Designing a Minibinder for an Archaeal Redoxin

An isoleucine sits in a greasy stretch of loop, with arginines nearby, on a redoxin domain-containing protein from a Candidatus Helarchaeota archaeon. A 65-residue minibinder covers this site with three helices and a loop. Nothing here has been tested at the bench: the structures and all changes in binding are computed.

Target: MKDKFNMVGMKIPEFTLPNSRGDRVNIQEFMGKKVLLILLRGLMDPFCQAHIVRLAKEIEKFEQLNTEIYAITADRFENARRLELRYAKRKFPIFFDRTREVVKLLHQEVWILRLGRMPAILILDKKGIVQWAYYGDSMRDIPSNKTLFEVIEKISS

Starting binder: GKKLSKAEKRALRILKQLVEHADDFYDEDGFFNKNKLIKKLRELAKKHPDLKKHIEAMIKIVQSQ

Predicted structure:
């Protein structure tokens, strides 16, 4: 089971993060839209890079599904900006959590013997309720866009 | 459930401390530097000779990544 922390059914905690474009965005500003909330492993991780690339390539489909991407790296501004420019291709910003307070609040796992932070995905409905949660067991354990679209399409309104 | 030995409990505390300070092993570019982690584990094996076997097992796991 990939919802390791029983997040499904819970209201997402309120938080505000800065992003790669110089804005600060509270998660509640996305009320009225679905949210794809992504906990990234890091800039130099090739599976993380590939994930961002395929999200960017299909950004129009997420837009058609009324879904906003909120991708978080537990890193500094400069690395979030590099993630956006190199891999998101300016299609969406990358949020950064330098203090790690938000990624800890969202239960991003650290597996020190597997080289650090693990990927995770939460999908929120328009009211900010978690409808799906996926905490990866390895650096490559990241759902495909097809899987994400199937989940998002099942979320009413 | 098997009850953990005193050495196993101490080894788990070392792992928890490493997790709490995981940022020490990240480079400026957000890269997790496994050589920094291996260096730290070798230092801990010298500091805690009674845990040498446990820490060497940790090193082998890291090296396999």
């Amino acid at each position: 089971m990939k919802d390791k922390f029983n997040m499904v059914g819970m209201k997402i905690p309120e938080f505000t993060l800065p992003n790669s474009r110089g804005d600060r965005v509270n998660i509640q500003e996305f009320m009225g839209k679905k949210v794809l909330l992504i906990l990234l492993r890091g800039l130099m991780d090739p599976f993380c890079q590939a994930h961002i690339v395929r999200l960017a390539k299909e950004i129009e489909k997420f837009e058609q599904l009324n879904t906003e991407i909120y991708a978080i790296t537990a890193d500094r501004f400069e690395n979030a900006r590099r993630l956006e420019l190199r891999y998101a291709k300016r299609k969406f910003p990358i949020f950064f959590d330098r203090t790690r307070e938000v990624v800890k609040l969202l239960h991003q796992e650290v597996w020190i013997l597997r080289l650090g932070r693990m990927p995770a995905i939460l999908i929120l409905d328009k009211k900010g309720i978690v409808q799906w949660a996926y905490y990866g067991d390895s650096m490559r354990d990241i759902p495909s866009n097809k899987t994400l679209f199937e989940v998002i399409e099942k979320i009413s309104s | 459930g098997k009850k953990l030995s005193k050495a196993e409990k101490r080894a788990l505390r070392i792992l928890k401390q490493l997790v709490e300070h995981a940022d020490d092993f990240y480079d400026e570019d957000g890269f997790f530097n496994k050589n920094k982690l291996i260096k730290k584990l070798r230092e801990l094996a010298k500091k805690h000779p009674d845990l040498k076997k446990h820490i060497e097992a940790m090193i082998k796991i890291v090296q396999s990544q």

At each step, a script edits the best design so far, and the variant is compared with that design.

1. Problem: What happens when glutamate 28 goes to tyrosine and isoleucine 61 to valine? Binder Glu28 forms a salt bridge with target Arg76 and uses its backbone to hydrogen-bond to Arg76 and Asn79, while Ile61 touches target Leu113. Solution: Predicted binding is about the same, so the starting design stays. Tyr28 loses the salt bridge but keeps the backbone bonds, and Val61 still reaches Leu113. The charge at position 28 may matter little.

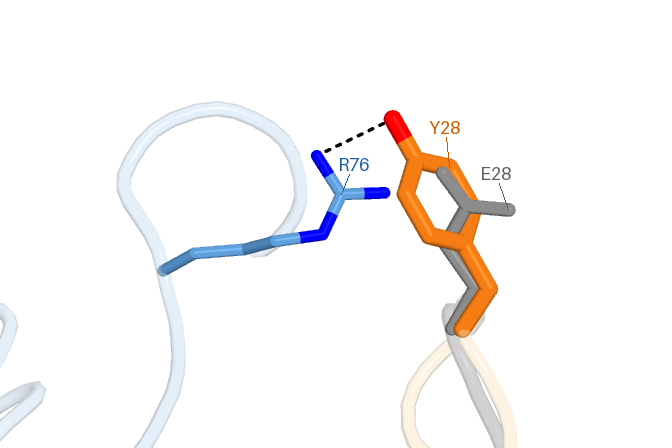
Glutamate 28 to tyrosine beside target Arg76, with the old side chain in gray, the new one in orange and target residues in blue. Only one of the repeated predictions is pictured each time, with dashes for its possible hydrogen bonds; only those that persist from model to model count as bonds in the text.

2. Problem: How does the binder respond to valine 19 to alanine with alanine 57 to lysine? Val19, in the first helix, rests against target Val110 and Ile112; Ala57, in the third, has no lasting target contact. Solution: The variant is predicted to bind better, and both edits carry forward. Ala19 touches only Val110, and Lys57 makes no lasting contact either. These contacts do not explain the gain.

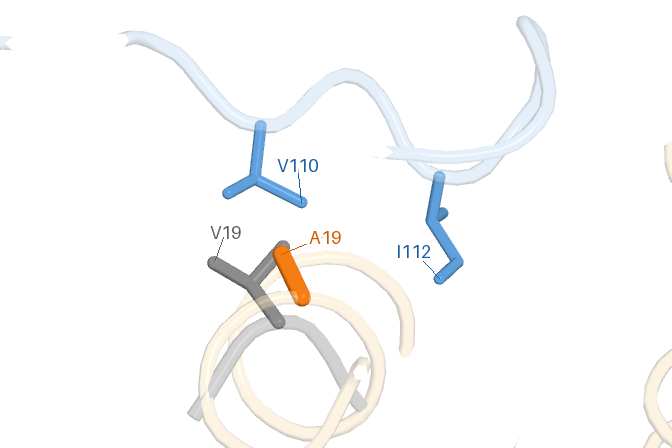
Valine 19 to alanine, with target Val110 and Ile112.

3. Problem: What about tyrosine 26 to glutamate and lysine 34 to histidine? Tyr26, in the binder's loop, lies against target Arg117 and hydrogen-bonds to its backbone. Lys34, in the second helix, touches target Leu115. Solution: The pair is predicted to bind far worse and is dropped. The variant cannot be placed reliably on the target. Glutamate might seem a natural partner for arginine, but it lacks tyrosine's ring and reach. That may be the cost, though His34 could also be responsible.

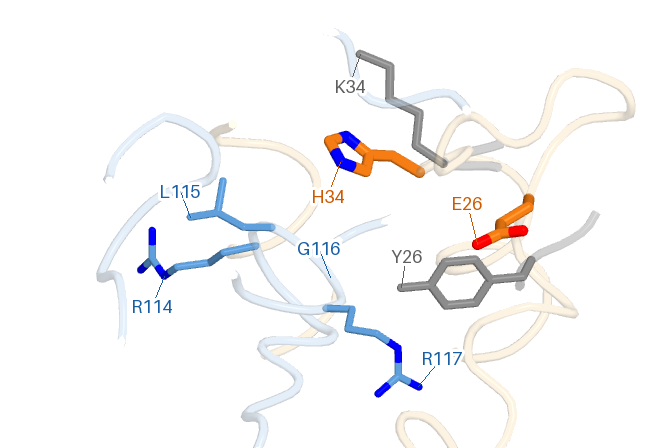
Tyrosine 26 to glutamate and lysine 34 to histidine, with target Arg114, Leu115, Gly116 and Arg117.

4. Problem: What comes of alanine 19 to asparagine, aspartate 23 to glutamate and methionine 58 to phenylalanine? Ala19 touches target Val110, Asp23 forms salt bridges with target Arg100 and Arg117, and Met58 meets target Leu113. Solution: This design is predicted to bind better and becomes the best so far. Asn19 touches Ile112 and hydrogen-bonds to the target backbone at Val110 and Ile112. Glu23 keeps both salt bridges, Phe58 stays on Leu113, and the backbone bond to target Asn79 passes from binder Glu28 to Asp29. An amide suits exposed backbone, making Asn19 a plausible contributor, but the three edits are not tested separately.

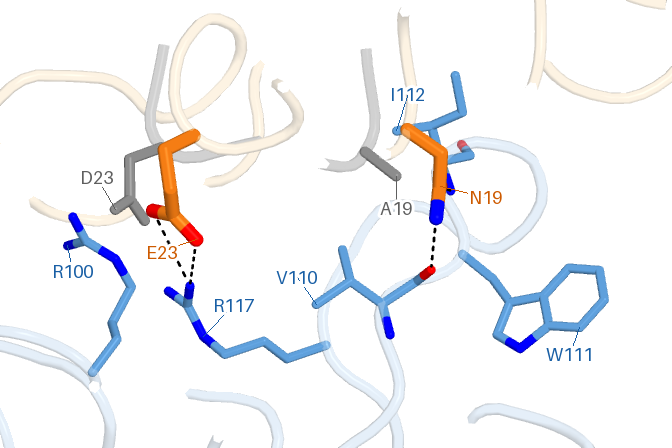
Aspartate 23 to glutamate and alanine 19 to asparagine, with target Arg100, Val110, Trp111, Ile112 and Arg117.

5. Problem: How do asparagine 19 to phenylalanine and leucine 37 to phenylalanine fare? Asn19 bonds to the target backbone, and both it and Leu37, in the second helix, touch target Ile112. Solution: The variant is discarded, as it is predicted to bind far worse, with no trustworthy arrangement of the complex. Phenylalanine cannot make the amide's hydrogen bonds, and two added rings may crowd Ile112.

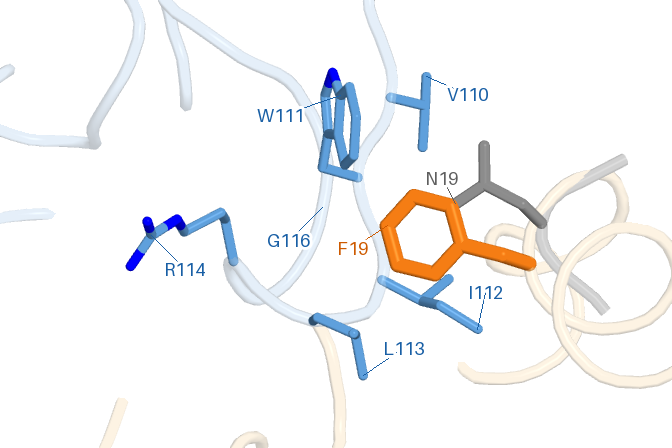
Asparagine 19 to phenylalanine, overlaid on the earlier design's pose, with target Val110, Trp111, Ile112, Leu113, Arg114 and Gly116.

6. Problem: What follows from aspartate 29 to glutamine and valine 62 to tryptophan? Asp29 pairs with target Arg76 and bonds through its backbone to target Asn79. Val62, in the third helix, leans on target Leu113. Solution: Predicted binding is far worse, and neither edit is kept. The binder's position becomes uncertain. Glutamine removes a charge that complements arginine, and tryptophan may be too bulky beside Leu113; either could account for the result.

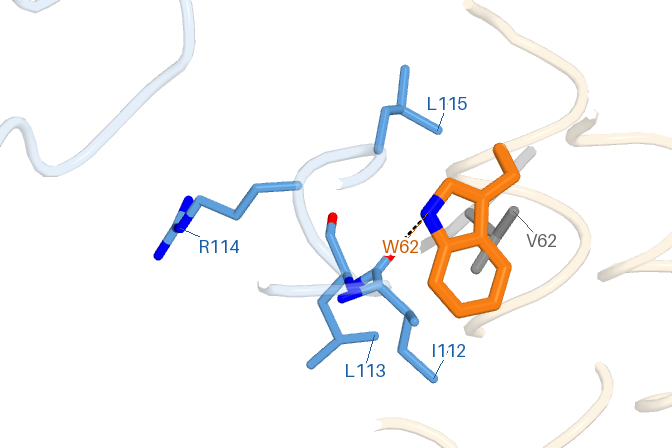
Valine 62 to tryptophan, with target Ile112, Leu113, Arg114 and Leu115.

7. Problem: What do phenylalanine 25 to valine and phenylalanine 31 to tyrosine do? Phe25, in the first helix, only grazes target Ile112, and Phe31, in the loop, sits against target Met44. Solution: Together they are predicted to bind far worse and are set aside. No dependable complex emerges. Valine is a poor helix former and might unsettle the fold, or tyrosine's hydroxyl might fit badly near Met44, but the earlier contacts offer little explanation.

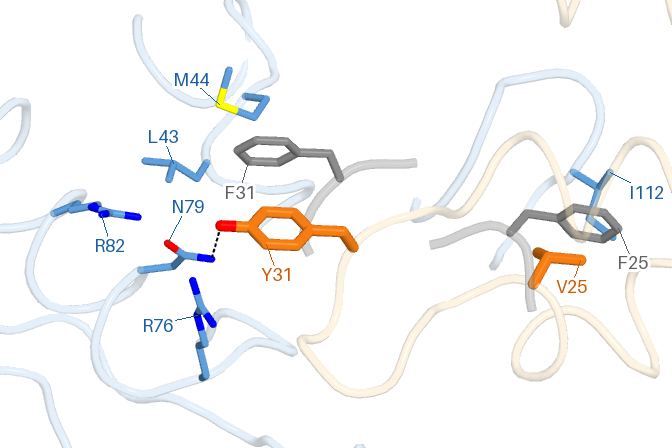
Phenylalanine 31 to tyrosine and phenylalanine 25 to valine, with target Leu43, Met44, Arg76, Asn79, Arg82 and Ile112.

8. Problem: Where do tyrosine 26 to serine, phenylalanine 58 to methionine and isoleucine 61 to leucine lead? Tyr26 engages target Arg117 and its backbone, while Phe58 and Ile61 both touch target Leu113. Solution: The trio is predicted to bind far worse, so the best design so far stands. Met58 and Leu61 still meet Leu113, but Ser26 loses steady contact with the target. That makes position 26 the leading suspect: serine has a hydroxyl, but probably holds it too far from the target backbone.

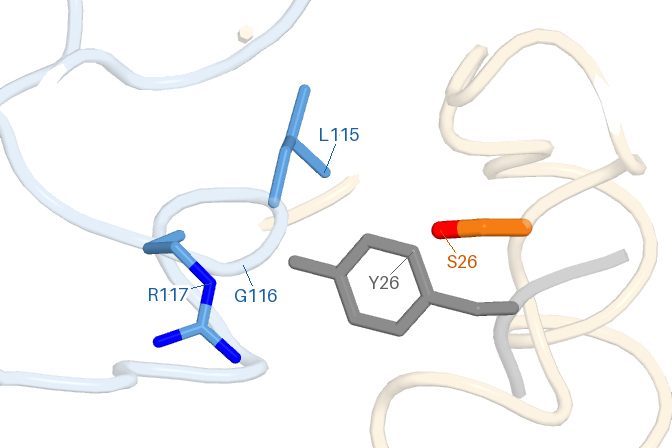
Tyrosine 26 to serine, with target Leu115, Gly116 and Arg117.

9. Problem: What is the effect of glutamate 23 to aspartate with phenylalanine 31 to glutamine? Glu23 bridges target Arg100 and Arg117, and Phe31 touches target Met44. Solution: The prediction hardly moves, and the edits are not adopted. Asp23 holds both salt bridges, while Gln31 stays against Met44 and adds a hydrogen bond to target Asp75. Either acid seems to serve at 23, and 31 apparently need not be aromatic.

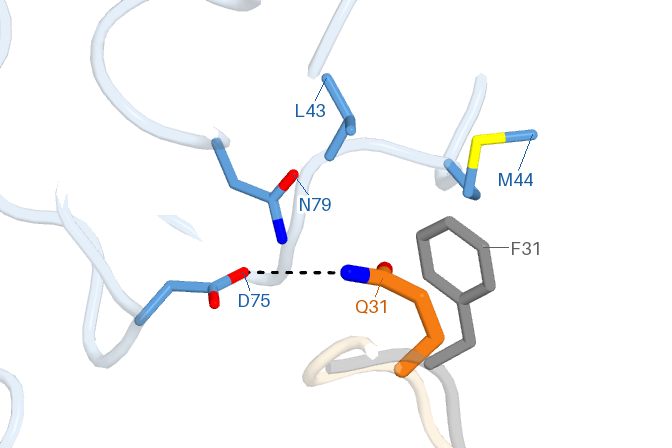
Phenylalanine 31 to glutamine, with target Leu43, Met44, Asp75 and Asn79.

10. Problem: How do leucine 18 to alanine, valine 62 to proline and glutamine 65 to asparagine play out? Leu18, in the first helix, touches target Ile112. Val62 meets target Leu113, and Gln65, the binder's last residue, lies against target Arg114 and Leu115. Solution: This combination is predicted to bind worse and is left behind. Ala18 just brushes Ile112, binder Ala22 gains contact with target Val110, and Pro62 and Asn65 lose their hold on the target. Proline disrupts helices, so the binder's end may be loosening.

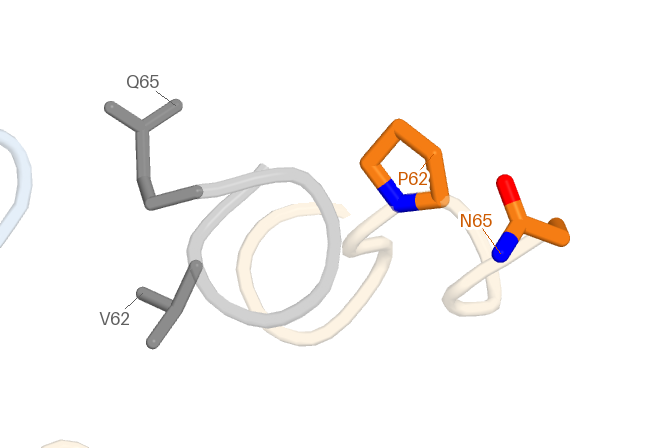
Glutamine 65 to asparagine and valine 62 to proline, with the old binder overlaid on the new pose and no target residue near enough to draw.

11. Problem: What does leucine 18 to alanine do alone? In the best design so far, Leu18 still rests on target Ile112. Solution: The single edit is predicted to bind better and carries forward. Again Ala18 makes only faint contact with Ile112, and binder Ala22 meets target Val110. The smaller side chain may let the first helix settle closer. The loss in step 10 therefore likely comes from Pro62, Asn65 or both.

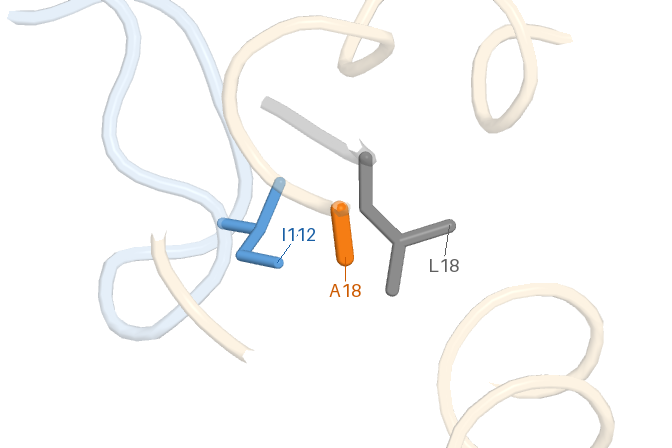
Leucine 18 to alanine, with target Ile112.

12. Problem: What happens with tyrosine 26 to histidine and phenylalanine 58 to proline? Tyr26 now lies across target Gly116 and Arg117, keeping its hydrogen bond to the target backbone, and Phe58 touches target Leu113. Solution: Binding is predicted to be far worse, and the variant is dropped. Its placement is unreliable. Histidine may be too short to stand in for tyrosine, but a proline within the third helix could be damaging by itself.

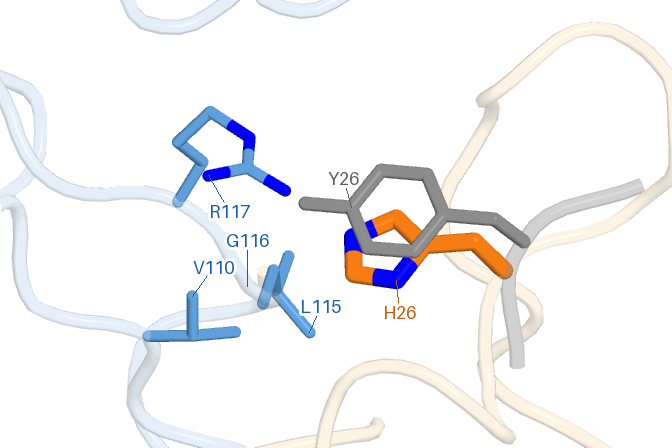
Tyrosine 26 to histidine, with target Val110, Leu115, Gly116 and Arg117.

13. Problem: How does the design take alanine 22 to valine, glutamate 28 to leucine and phenylalanine 32 to aspartate? Ala22 touches target Val110, and Glu28 now only skims target Arg76. Phe32, in the loop, nestles against target Ile112, Leu115 and Gly116. Solution: The result is predicted to bind far worse and goes no further. No convincing binding position is found. Replacing a ring with a charge amid greasy side chains is the likeliest cause, although Val22 could also crowd Val110.

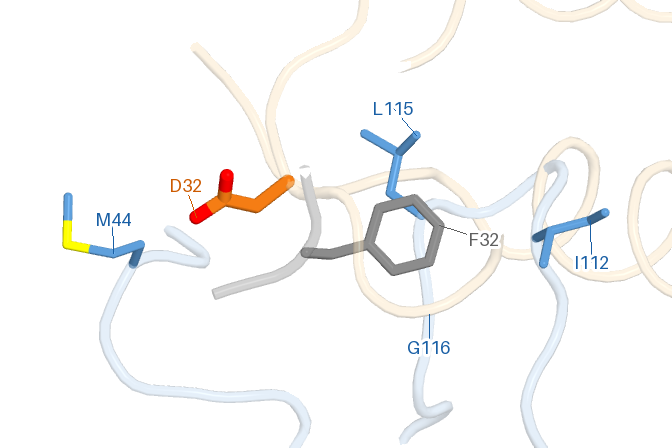
Phenylalanine 32 to aspartate, overlaid on the earlier design's pose, with target Met44, Ile112, Leu115 and Gly116.

14. Problem: What about asparagine 19 to glutamine with glycine 30 to aspartate? Asn19 bonds to the target backbone at Val110 and Ile112, and Gly30, in the loop, makes glancing contact with target Asp75 and Arg117. Solution: The pair is predicted to bind worse, so it is not kept. Gln19 preserves both bonds and adds contact with target Val110 and Trp111. Asp30 gains a salt bridge to target Arg100 but sits close to the like-charged Asp75, and binder Tyr26 loses target Gly116. Repulsion or a shifted loop may outweigh the added contacts.

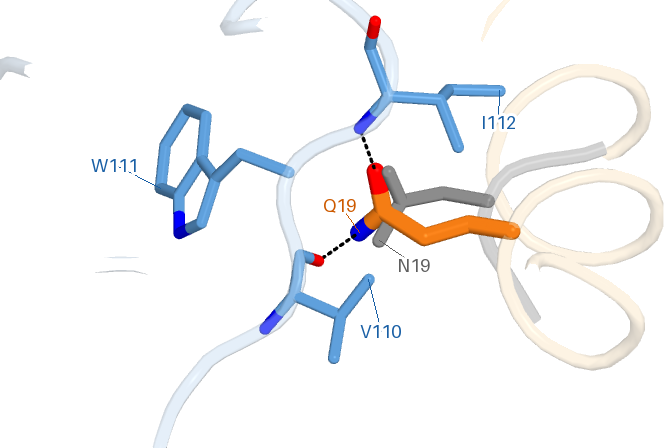
Asparagine 19 to glutamine, with target Val110, Trp111 and Ile112.

15. Problem: What comes of glutamate 28 to aspartate, phenylalanine 31 to glycine and valine 62 to alanine? Glu28 skims target Arg76, Phe31 covers target Leu43 and Met44, and Val62 touches target Leu113. Solution: Predicted binding is roughly level, and the best design so far stays. Gly31 and Ala62 keep only light contacts, but Asp28 bonds through its backbone to target Arg76 and Asn79. Binder Asp29 loses its Arg76 salt bridge and gains Met44, Gln65 gains target Arg114, and Ala22 and Tyr26 each lose a contact. The gains and losses may cancel.

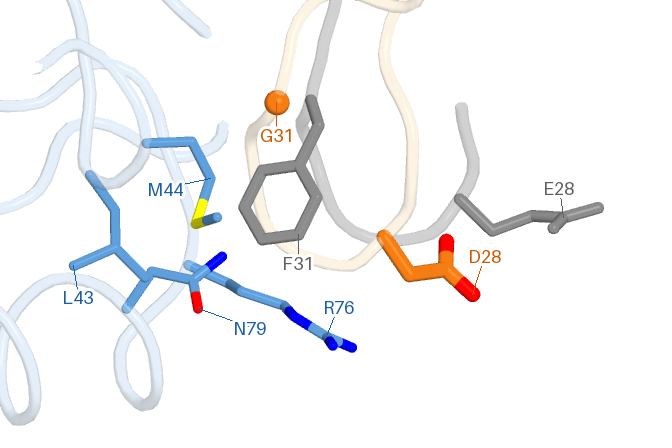
Phenylalanine 31 to glycine and glutamate 28 to aspartate, with target Leu43, Met44, Arg76 and Asn79.

16. Problem: How do glutamate 23 to asparagine and phenylalanine 25 to tyrosine fare? Glu23 pairs with target Arg100 and Arg117, and Phe25 rests on target Ile112. Solution: They are predicted to bind worse and are passed over. Asn23 still touches Arg100 and hydrogen-bonds to Arg117, but both salt bridges vanish, and Tyr25 leaves Ile112. Smaller shifts elsewhere include a new salt bridge from binder Asp29 to target Arg82. Losing the charge between two arginines is a plausible cause, though Tyr25 may share the blame.

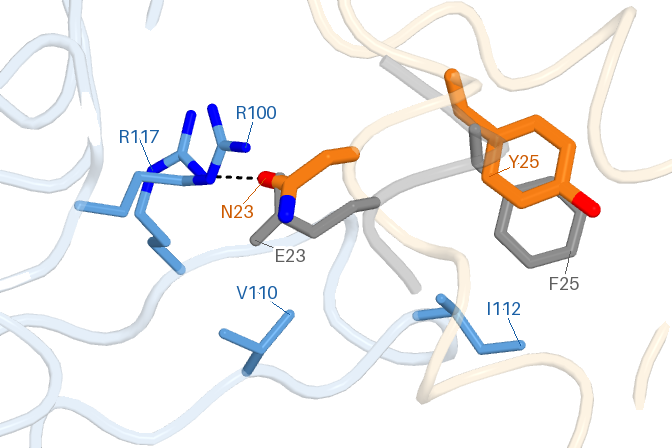
Glutamate 23 to asparagine and phenylalanine 25 to tyrosine, with target Arg100, Val110, Ile112 and Arg117.

17. Problem: What follows from asparagine 19 to methionine, tyrosine 26 to histidine and phenylalanine 31 to tyrosine? Asn19 and Tyr26 both bond to the target backbone, and Phe31 lies against target Leu43 and Met44. Solution: This variant is predicted to bind far worse and is discarded. Its position on the target is unresolved. Methionine cannot replace the amide's bonds, and His26 and Tyr31 each appear in an earlier large loss, so no single edit can be blamed.

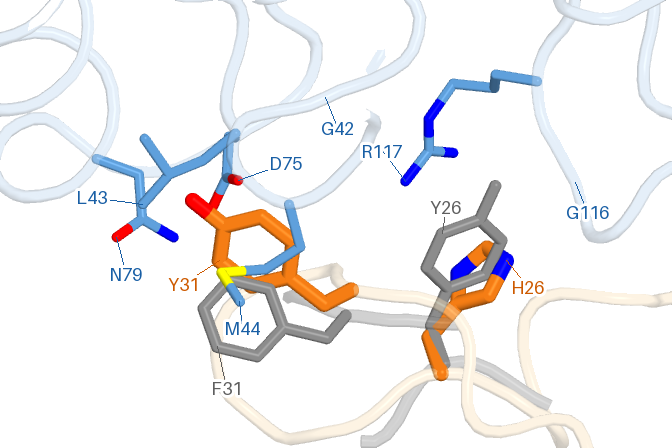
Tyrosine 26 to histidine and phenylalanine 31 to tyrosine, overlaid on the earlier design's pose, with target Gly42, Leu43, Met44, Asp75, Asn79, Gly116 and Arg117.

The best design overall comes from step 11. It is predicted to bind far better than the start, with a confidently modelled interface, and differs from it at Ala18, Asn19, Glu23, Lys57 and Phe58.

Final binder: GKKLSKAEKRALRILKQANEHAEDFYDEDGFFNKNKLIKKLRELAKKHPDLKKHIEKFIKIVQSQ

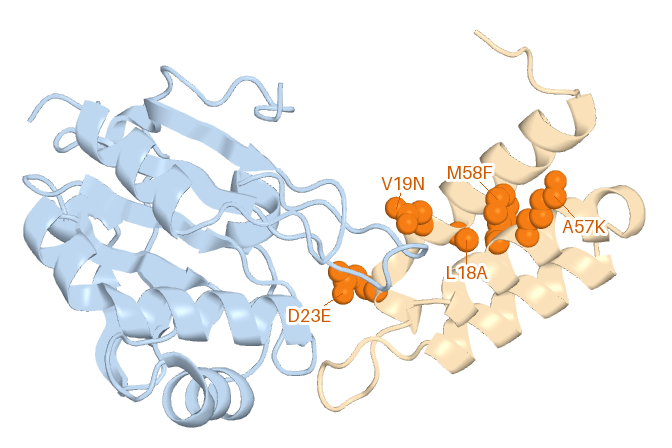
The final complex, with the target in pale blue, the binder in pale orange and side chains that differ from the start as orange spheres.

So what does this target want? The predictions favor hydrophobic cover for its loop: binder Leu15, Phe25, Phe32 and Leu37 around target Ile112, and Phe58, Ile61 and Val62 against target Leu113. They favor a small residue at binder position 18, the only edit tested alone, along with an amide at 19 to bond to the target backbone and an acid at 23 between target Arg100 and Arg117. Tyrosine at 26 looks worth keeping, since every variant without it is predicted to bind far worse, though always alongside other edits.

Binder positions 28 and 31 appear more forgiving, although tyrosine at 31 occurs only in large losses. With the caution that these edits came in groups, the predictions argue against proline in the third helix, large greasy side chains at 19, tryptophan at 62, a charge at 32 and an acid at 30 beside target Asp75.